# Reading a minibinder interface on a CdiI immunity domain

A leucine on one of the target's helices lies between a group of phenylalanines and an acidic stretch of surface. It belongs to a CdiI immunity protein domain-containing protein, paired here with a 65-residue minibinder. Every structure and outcome below comes from computer prediction, with no laboratory assay behind it.

Target sequence: MANDAPDAPASFWAIAMRFHQDVLDFVEAKDTALADYLVMGLSEEERRELAGFLDKVLILPNSGDRLLDLWRRSKADFGFTSAAHIDSLFGLIRRRL

Starting binder: MSVYLALLVDALGNFGRDNEQVRSLLKRLSPEDAREVAVSYYRDFPNSGFSSESEVDAYLEEIRQ

Predicted starting complex, target first:
């Protein structure tokens, strides 16, 4: 079982595209505002797709490292300095979906 | 620490304490939240440029000017 993690869906990359260096300027400095901003505009189908992906990934013991590896393949200018940070972010997103 | 504040620590790590956008973001936070972010950066990054928490406090005072 060389790769047990699911492939990232298009909706994951849509989230990454919102993470340019100015992203924190656009939202009030709190988690609910951040989550609302990031999921804004996702269709019902995209939300279900992303939730299903995150349900599979976030239960893995190394979920933050897996998310970070996927993130590094995106063109986002913003980089996470900690696997725990990206894990917490996508946990927040999952709860908002 | 909230996810938003953790991401601001990441921004400090990526762009540095002299980055104008990072300084502007810290200025928008409450004094307590800004300090939590800047102290976390000081503690977690050997190249932060801070030598003490007193230097962190001086930095935060400077950006509020």
């Amino acid at each position: 079982m060389a790769n047990d993690a699911p492939d990232a869906p298009a909706s994951f990359w849509a989230i990454a595209m919102r993470f340019h260096q100015d992203v924190l300027d656009f939202v009030e400095a709190k988690d609910t505002a951040l989550a609302d901003y990031l999921v804004m505009g996702l269709s019902e189908e995209e939300r279900r797709e992303l939730a299903g992906f995150l349900d599979k990934v976030l239960i893995l013991p190394n979920s933050g490292d897996r998310l970070l590896d996927l993130w590094r393949r995106s063109k986002a200018d913003f980089g996470f300095t900690s696997a725990a940070h990206i894990d917490s972010l996508f946990g927040l997103i999952r709860r908002r979906l | 620490m909230s996810v938003y504040l953790a991401l601001l620590v990441d921004a400090l790590g990526n762009f540095g304490r002299d980055n104008e956008q990072v300084r502007s973001l810290l200025k928008r936070l409450s004094p307590e939240d800004a300090r939590e972010v800047a102290v976390s950066y000081y503690r977690d990054f050997p190249n932060s440029g801070f030598s003490s928490e007193s230097e962190v406090d001086a930095y935060l005072e400077e950006i509020r000017q």

The binder's first helix runs past target Asp31, Leu24, Phe78 and Thr81, while its second faces target Asp22 and Asp25. All edits are in the binder, and each variant is built from the running best and compared with it.

## 1. What do S2R and G13T do to the starting design?

The modelled interface deteriorates. In the binder's opening loop, Ser2 only grazes target Asp31, whereas arginine packs against it and hydrogen-bonds to the backbone of target Ala29. Thr13 in the first helix rests more fully on target Thr81 than glycine does. Binder Tyr4 loses target Lys30, however, and the added contacts bring no net benefit.

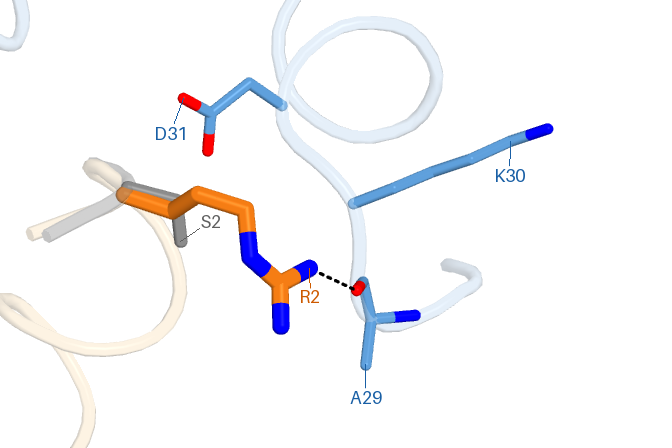
S2R beside target Ala29, Lys30 and Asp31, with the old side chain gray, the new one orange and target residues blue. These views use one predicted model apiece and draw its polar contacts as dashes; some don't hold up in repeat predictions, and the text doesn't count them.

## 2. How does the first helix take V3Y and Y4H?

The modelled interface deteriorates sharply, with no reliable placement of the binder. Val3 normally nestles against target Asp31, Ser88, Leu89 and Leu92, where tyrosine may be too bulky. Tyr4 hydrogen-bonds to the backbone of target Leu24, which the shorter histidine may not reach. Either edit could be responsible.

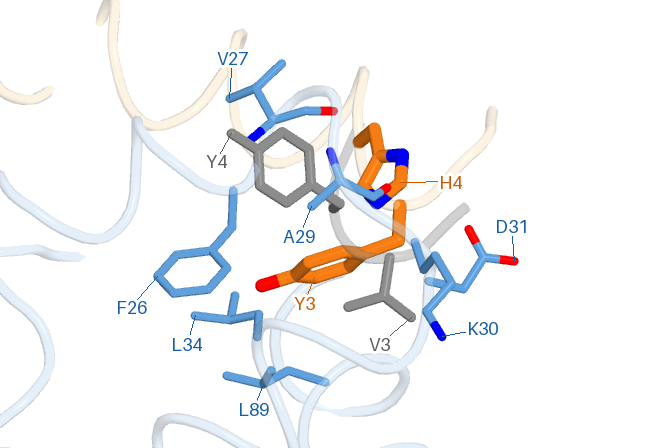
Y4H and V3Y near target Val27, Ala29, Asp31 and Leu89.

## 3. What follows from F15V, D18N and Q21I?

The modelled interface improves, and all three edits carry forward. Val15 in the first helix packs on target Gln21, as phenylalanine does, and loop position 18 has no lasting contact either way. In the second helix, binder Gln21 hydrogen-bonds to target Asp22 and Asp25, while isoleucine merely brushes Asp22. Those bonds appear dispensable, but the contacts do not explain the gain.

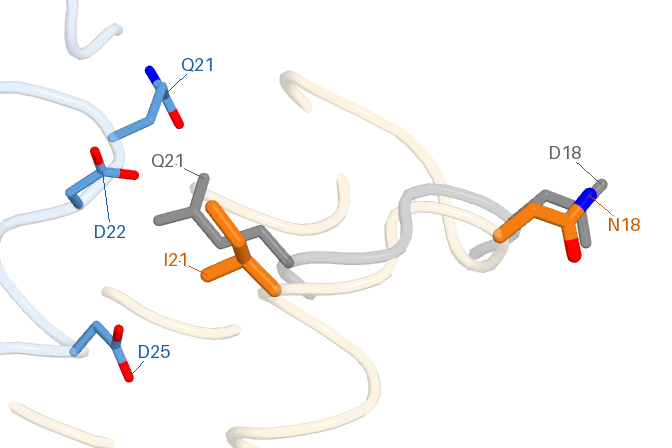
Q21I and D18N with target Gln21, Asp22 and Asp25.

## 4. What is the effect of Y4A with A6G?

A large deterioration of the modelled interface follows, and the binding position becomes uncertain. Alanine removes the ring that Tyr4 lays across target Leu24, Val27, Ala29 and Lys30. Glycine removes the methyl group that Ala6 sets against target His85, and may also loosen the helix.

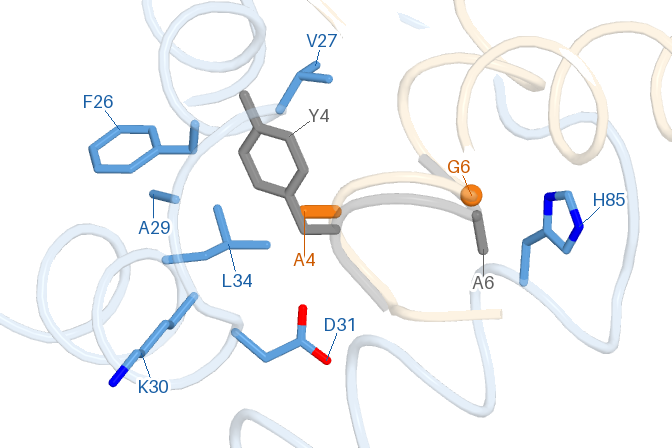
Y4A and A6G near target Val27, Ala29, Lys30 and His85.

## 5. How do N14S and R28L compare with the running best?

They make the modelled interface deteriorate. Asn14 in the first helix hydrogen-bonds to the backbone of target Gly79. Arg28 in the second forms a salt bridge with target Asp25 and bonds to the backbone of target Val27. Neither replacement keeps a steady contact, probably because serine is too short and leucine has no charge or side-chain donor.

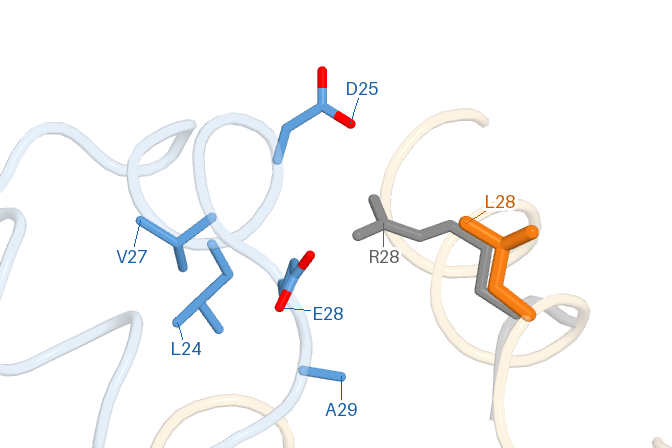
R28L near target Leu24, Asp25 and Val27.

## 6. What happens with L25P and S54A?

Here the modelled interface improves, so both edits join the running best. Pro25 in the second helix packs on target Leu24 and Asp25, just as leucine does, and position 54 in the fourth helix makes no steady contact. Nearby, binder Ile21 now packs on target Gln21 and Asp22, and binder Ser24 hydrogen-bonds to target Asp25. Proline may reseat the helix, though its effect is not isolated.

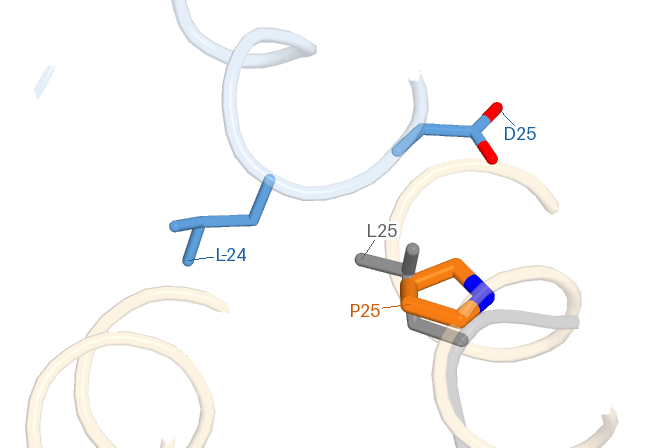
L25P beside target Leu24 and Asp25.

## 7. What do A6V, L7P and D10M bring to the first helix?

The modelled interface deteriorates severely, leaving no dependable pose. Leu7 ordinarily sits among target Phe19, Leu24, Phe78, Phe80 and Leu89, and proline probably both underfills this pocket and distorts the helix. Methionine cannot reproduce the hydrogen bonds from Asp10 to target Thr81 and His85. Val6 adds bulk where alanine meets that histidine.

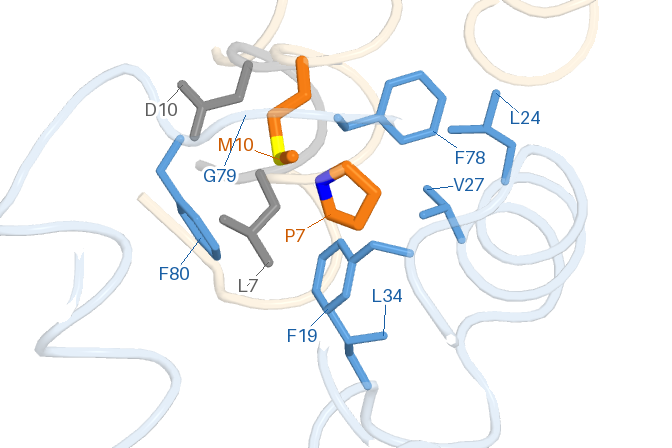
D10M and L7P near target Phe19, Leu24, Phe78 and Phe80.

## 8. How does the pair V3I and Y4R fare?

The result is a steep deterioration of the modelled interface. Ile3 keeps valine's contacts. Arg4 abandons target Leu24 and bonds instead to the backbone of target Val27 and Ala29. Binder Leu7 gains target Leu34 but loses Phe78, Phe80 and Leu89, while binder Ala11 gains packing. Losing the tyrosine plausibly changes how the helix sits in the pocket.

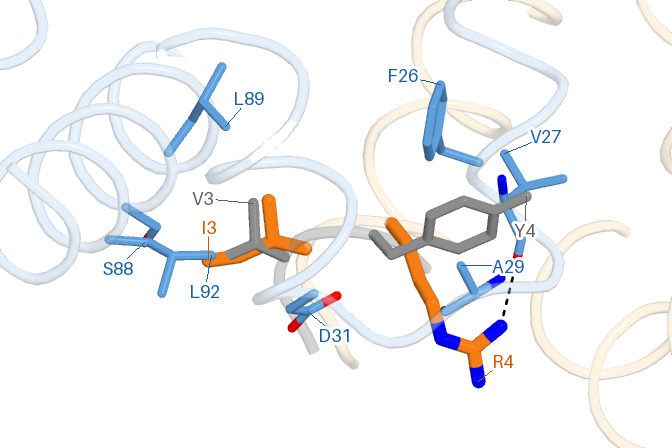
Y4R and V3I near target Val27, Ala29, Asp31 and Leu89.

## 9. What comes of combining Y4A and N14G?

The modelled interface deteriorates greatly, and the binder shifts. Ala4 still touches target Val27 and keeps its backbone bond to target Asp31, but loses target Leu24 and Ala29. Gly14 lacks the amide that reaches target Gly79. With holds removed near both ends of the first helix, binder Leu7, Ile21 and Ser24 also shed contacts.

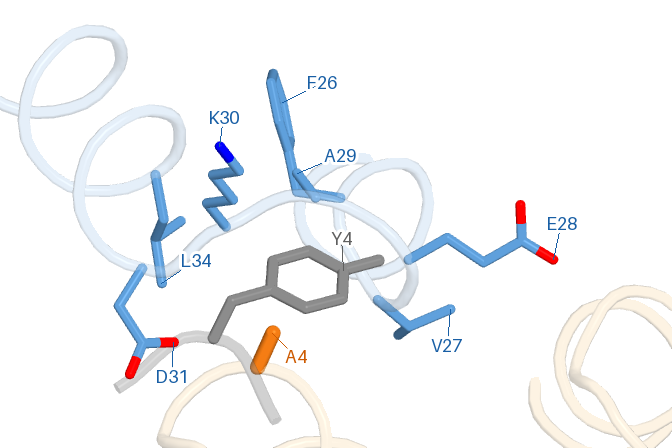
Y4A near target Val27, Ala29 and Asp31.

## 10. What do D10E, N14E and R28K change?

The modelled interface deteriorates. Glu10 preserves aspartate's hydrogen bonds and adds one to the backbone of target Ser82, but stops packing on target Thr81, as does binder Phe45. Lys28 retains the salt bridge to target Asp25. Glu14 loses the bond to target Gly79 and only skims it and target Asp77, a like charge. Position 14 is thus a reasonable suspect.

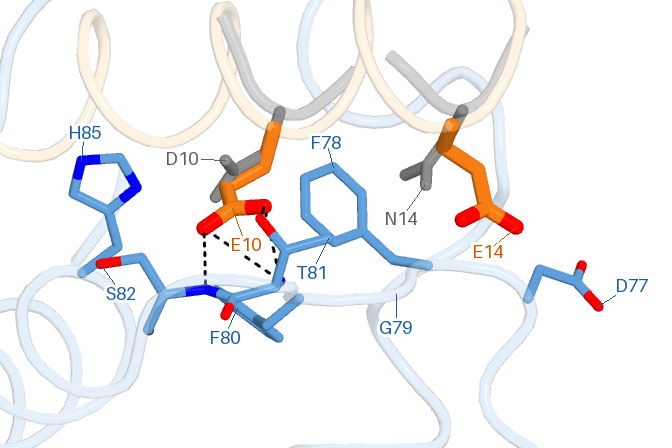
D10E and N14E near target Asp77, Gly79, Thr81 and His85.

## 11. What is the outcome of L8F and R28H?

Deterioration of the modelled interface is large, and no trustworthy pose emerges. Leu8 in the first helix packs on target Leu24, where a rigid ring may not fit. Histidine is shorter than Arg28 and mostly uncharged, making it a poor substitute in the salt bridge with target Asp25.

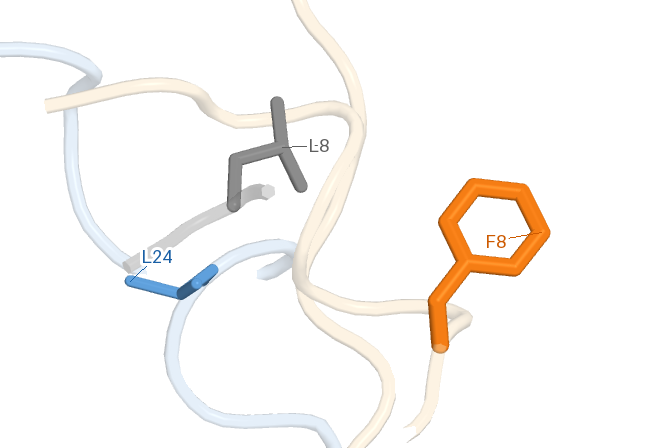
L8F beside target Leu24, with the variant laid onto the earlier design's pose.

## 12. What happens with R17P, S24A and R64A?

The modelled interface is essentially unchanged, and the running best stays. Position 17 in a loop and position 64 in the fourth helix have no steady target contact before or after. Ala24 gives up serine's hydrogen bond to target Asp25, suggesting that this bond contributes little.

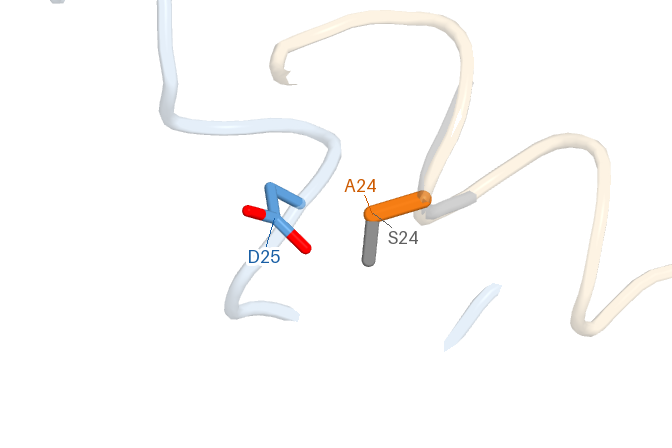
S24A beside target Asp25.

## 13. How does the binder respond to L7Y and S24Y?

Its modelled interface deteriorates drastically, and its placement is unresolved. Tyr7 brings a larger ring and a polar hydroxyl to the hydrophobic pocket that leucine occupies. Tyr24 replaces a small side chain next to target Asp25. Crowding at either position is plausible.

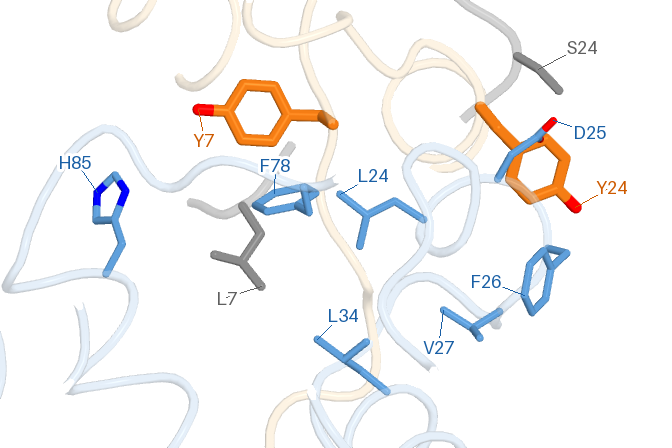
L7Y and S24Y near target Leu24, Asp25 and Phe78, with the variant laid onto the earlier design's pose.

## 14. What results from S2V, D10T and N14Q?

The modelled interface deteriorates heavily, with no convincing pose. Ser2 has little contact to lose. Threonine lacks the carboxylate with which Asp10 engages target Thr81 and His85, and glutamine's extra length may misplace the amide that Asn14 offers target Gly79.

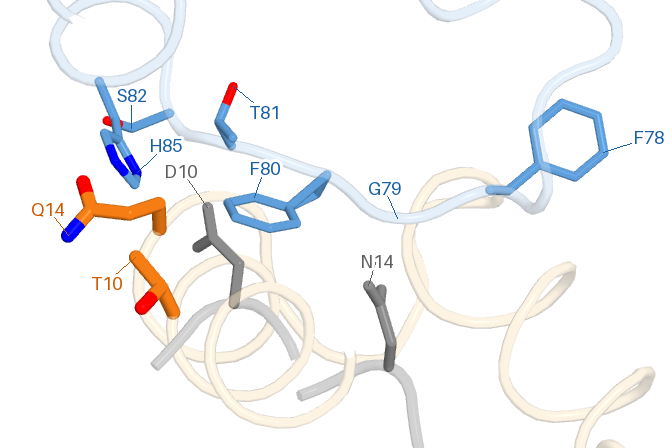
D10T and N14Q near target Gly79, Thr81 and His85.

## 15. How do L8F and L29M act together?

The modelled interface deteriorates by a wide margin as the binder moves. Phe8 leaves target Leu24 and only grazes target Tyr37, and binder Leu7 and Pro25 lose Leu24 too. In the loop, Met29 gives up just a faint touch on target Ala29. Both variants carrying Phe8 fare badly, which points toward the ring without proving it responsible.

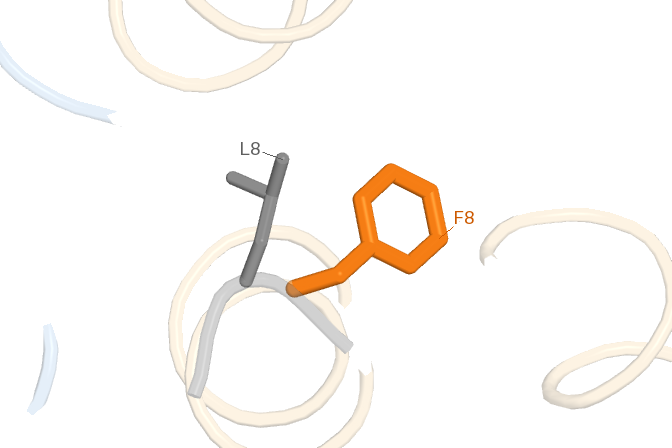
L8F, with the old binder laid onto the new pose and no target residue close enough to draw.

## 16. What do S2H, A11M and P25K produce?

They produce a major deterioration of the modelled interface. Lys25 adds a salt bridge to target Asp25 and a bond to the backbone of target Leu24, while His2 and the first helix's Met11 touch only lightly. Meanwhile binder Ile21 loses target Gln21 and Asp22, and binder Leu7 loses target Leu89. The new polar contacts seem not to offset the disturbed packing.

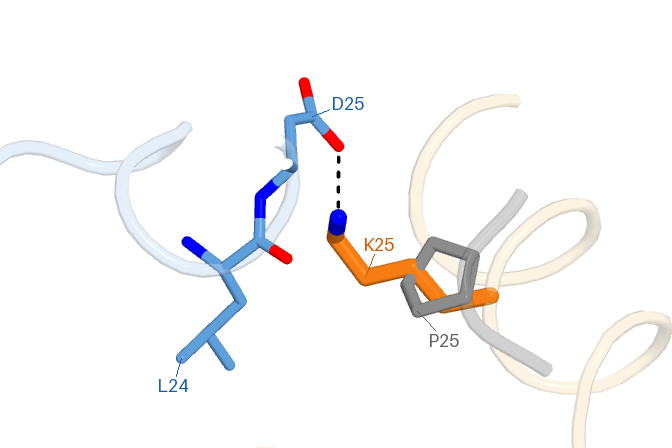
P25K beside target Leu24 and Asp25.

## 17. What follows from V15P, P25R and R28Q?

The modelled interface deteriorates strongly. Arg25 trades proline's packing for hydrogen bonds to the backbone of target Leu24, Asp25 and Val27, while neutral Gln28 loses the salt bridge. Pro15 drops a slight contact with target Gln21 and may distort the first helix, where Asp10 loses its bond to the backbone of target Thr81.

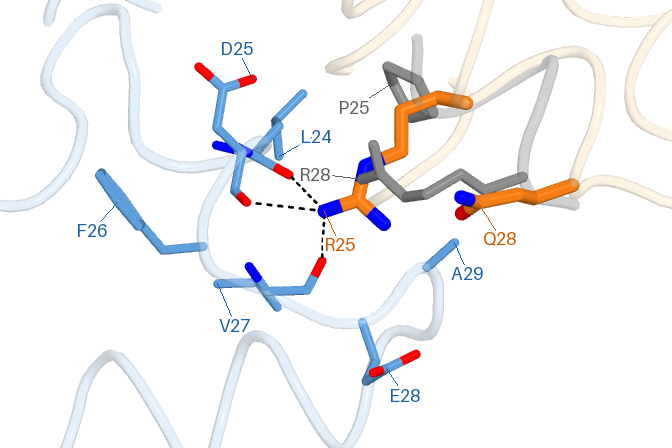
P25R and R28Q near target Leu24, Asp25 and Val27.

## 18. How do V3R, L7I and P25F perform?

The modelled interface deteriorates profoundly, without a credible pose. Arg3 puts a long, charged chain beside target Leu89 and Leu92. Ile7 branches closer to the backbone than leucine and may fit the pocket poorly, while Phe25 adds bulk by target Leu24. Their effects cannot be separated.

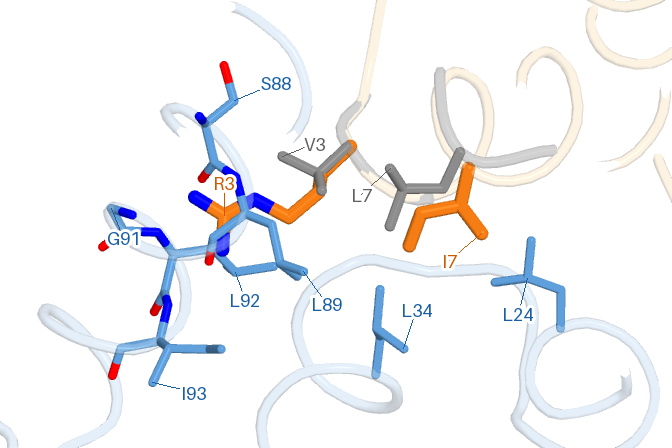
L7I and V3R near target Leu24, Leu89 and Leu92, with the variant laid onto the earlier design's pose.

## 19. What is the effect of Y4F, A11F and S48P?

The modelled interface deteriorates substantially. Without a hydroxyl, Phe4 loses the bond to the backbone of target Leu24, along with packing on target Val27. Phe11 contacts target Phe19, Gln21, Val23, Leu24 and Phe78, far more than alanine does, yet binder Leu7 loses target Leu89. Loop position 48 remains out of contact. The missing hydroxyl or a wedging effect of Phe11 could explain the decline.

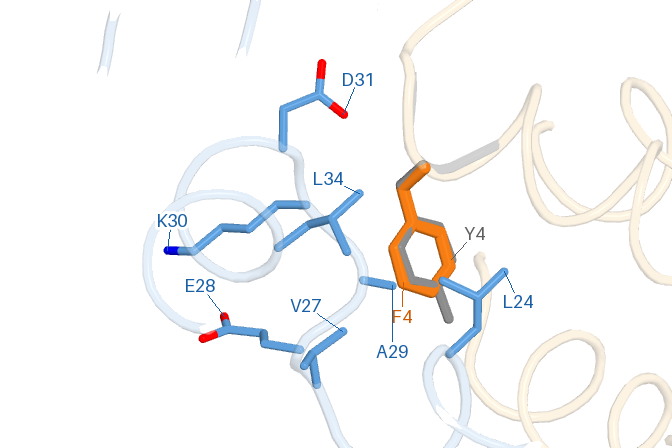
Y4F near target Leu24, Val27, Ala29 and Asp31.

## What the target wants from a binder

The overall best is variant 6, which carries F15V, D18N, Q21I, L25P and S54A. Its modelled interface is confidently predicted and greatly improved over the start.

Final binder: MSVYLALLVDALGNVGRNNEIVRSPLKRLSPEDAREVAVSYYRDFPNSGFSSEAEVDAYLEEIRQ

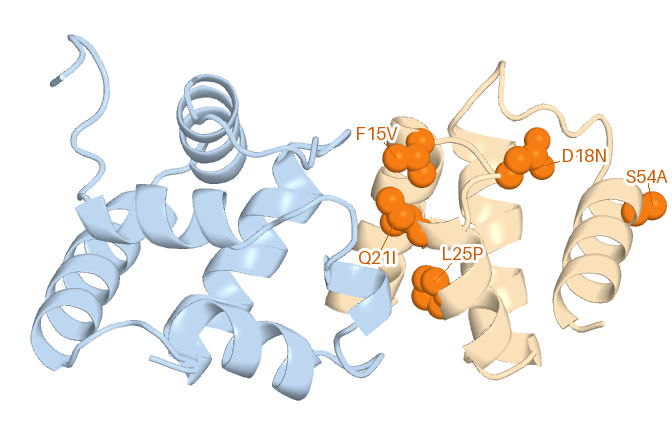
The final complex, with the target pale blue, the binder pale orange and side chains that differ from the start as orange spheres.

Every variant combines edits, so preferences at single positions are inferences. The predictions favor a first helix with compact, nonpolar Val3 against target Leu89 and Leu92, Leu7 in the phenylalanine-lined pocket, and Leu8 on target Leu24. They favor tyrosine at position 4, offering both a ring and a hydroxyl, and small alanines at 6 and 11. Short polar side chains complete this helix: Asp10 for target Thr81 and His85, and Asn14 for the backbone of target Gly79.

In the second helix, the predictions favor Ile21 and Pro25 for packing and a positive charge at 28 facing target Asp25. Position 24 accepts serine or alanine.

They disfavor aromatic rings at binder positions 3, 7, 8 and 11, proline in the first helix, long basic side chains at 25, and new contacts that come at the cost of Leu7's fit in its pocket.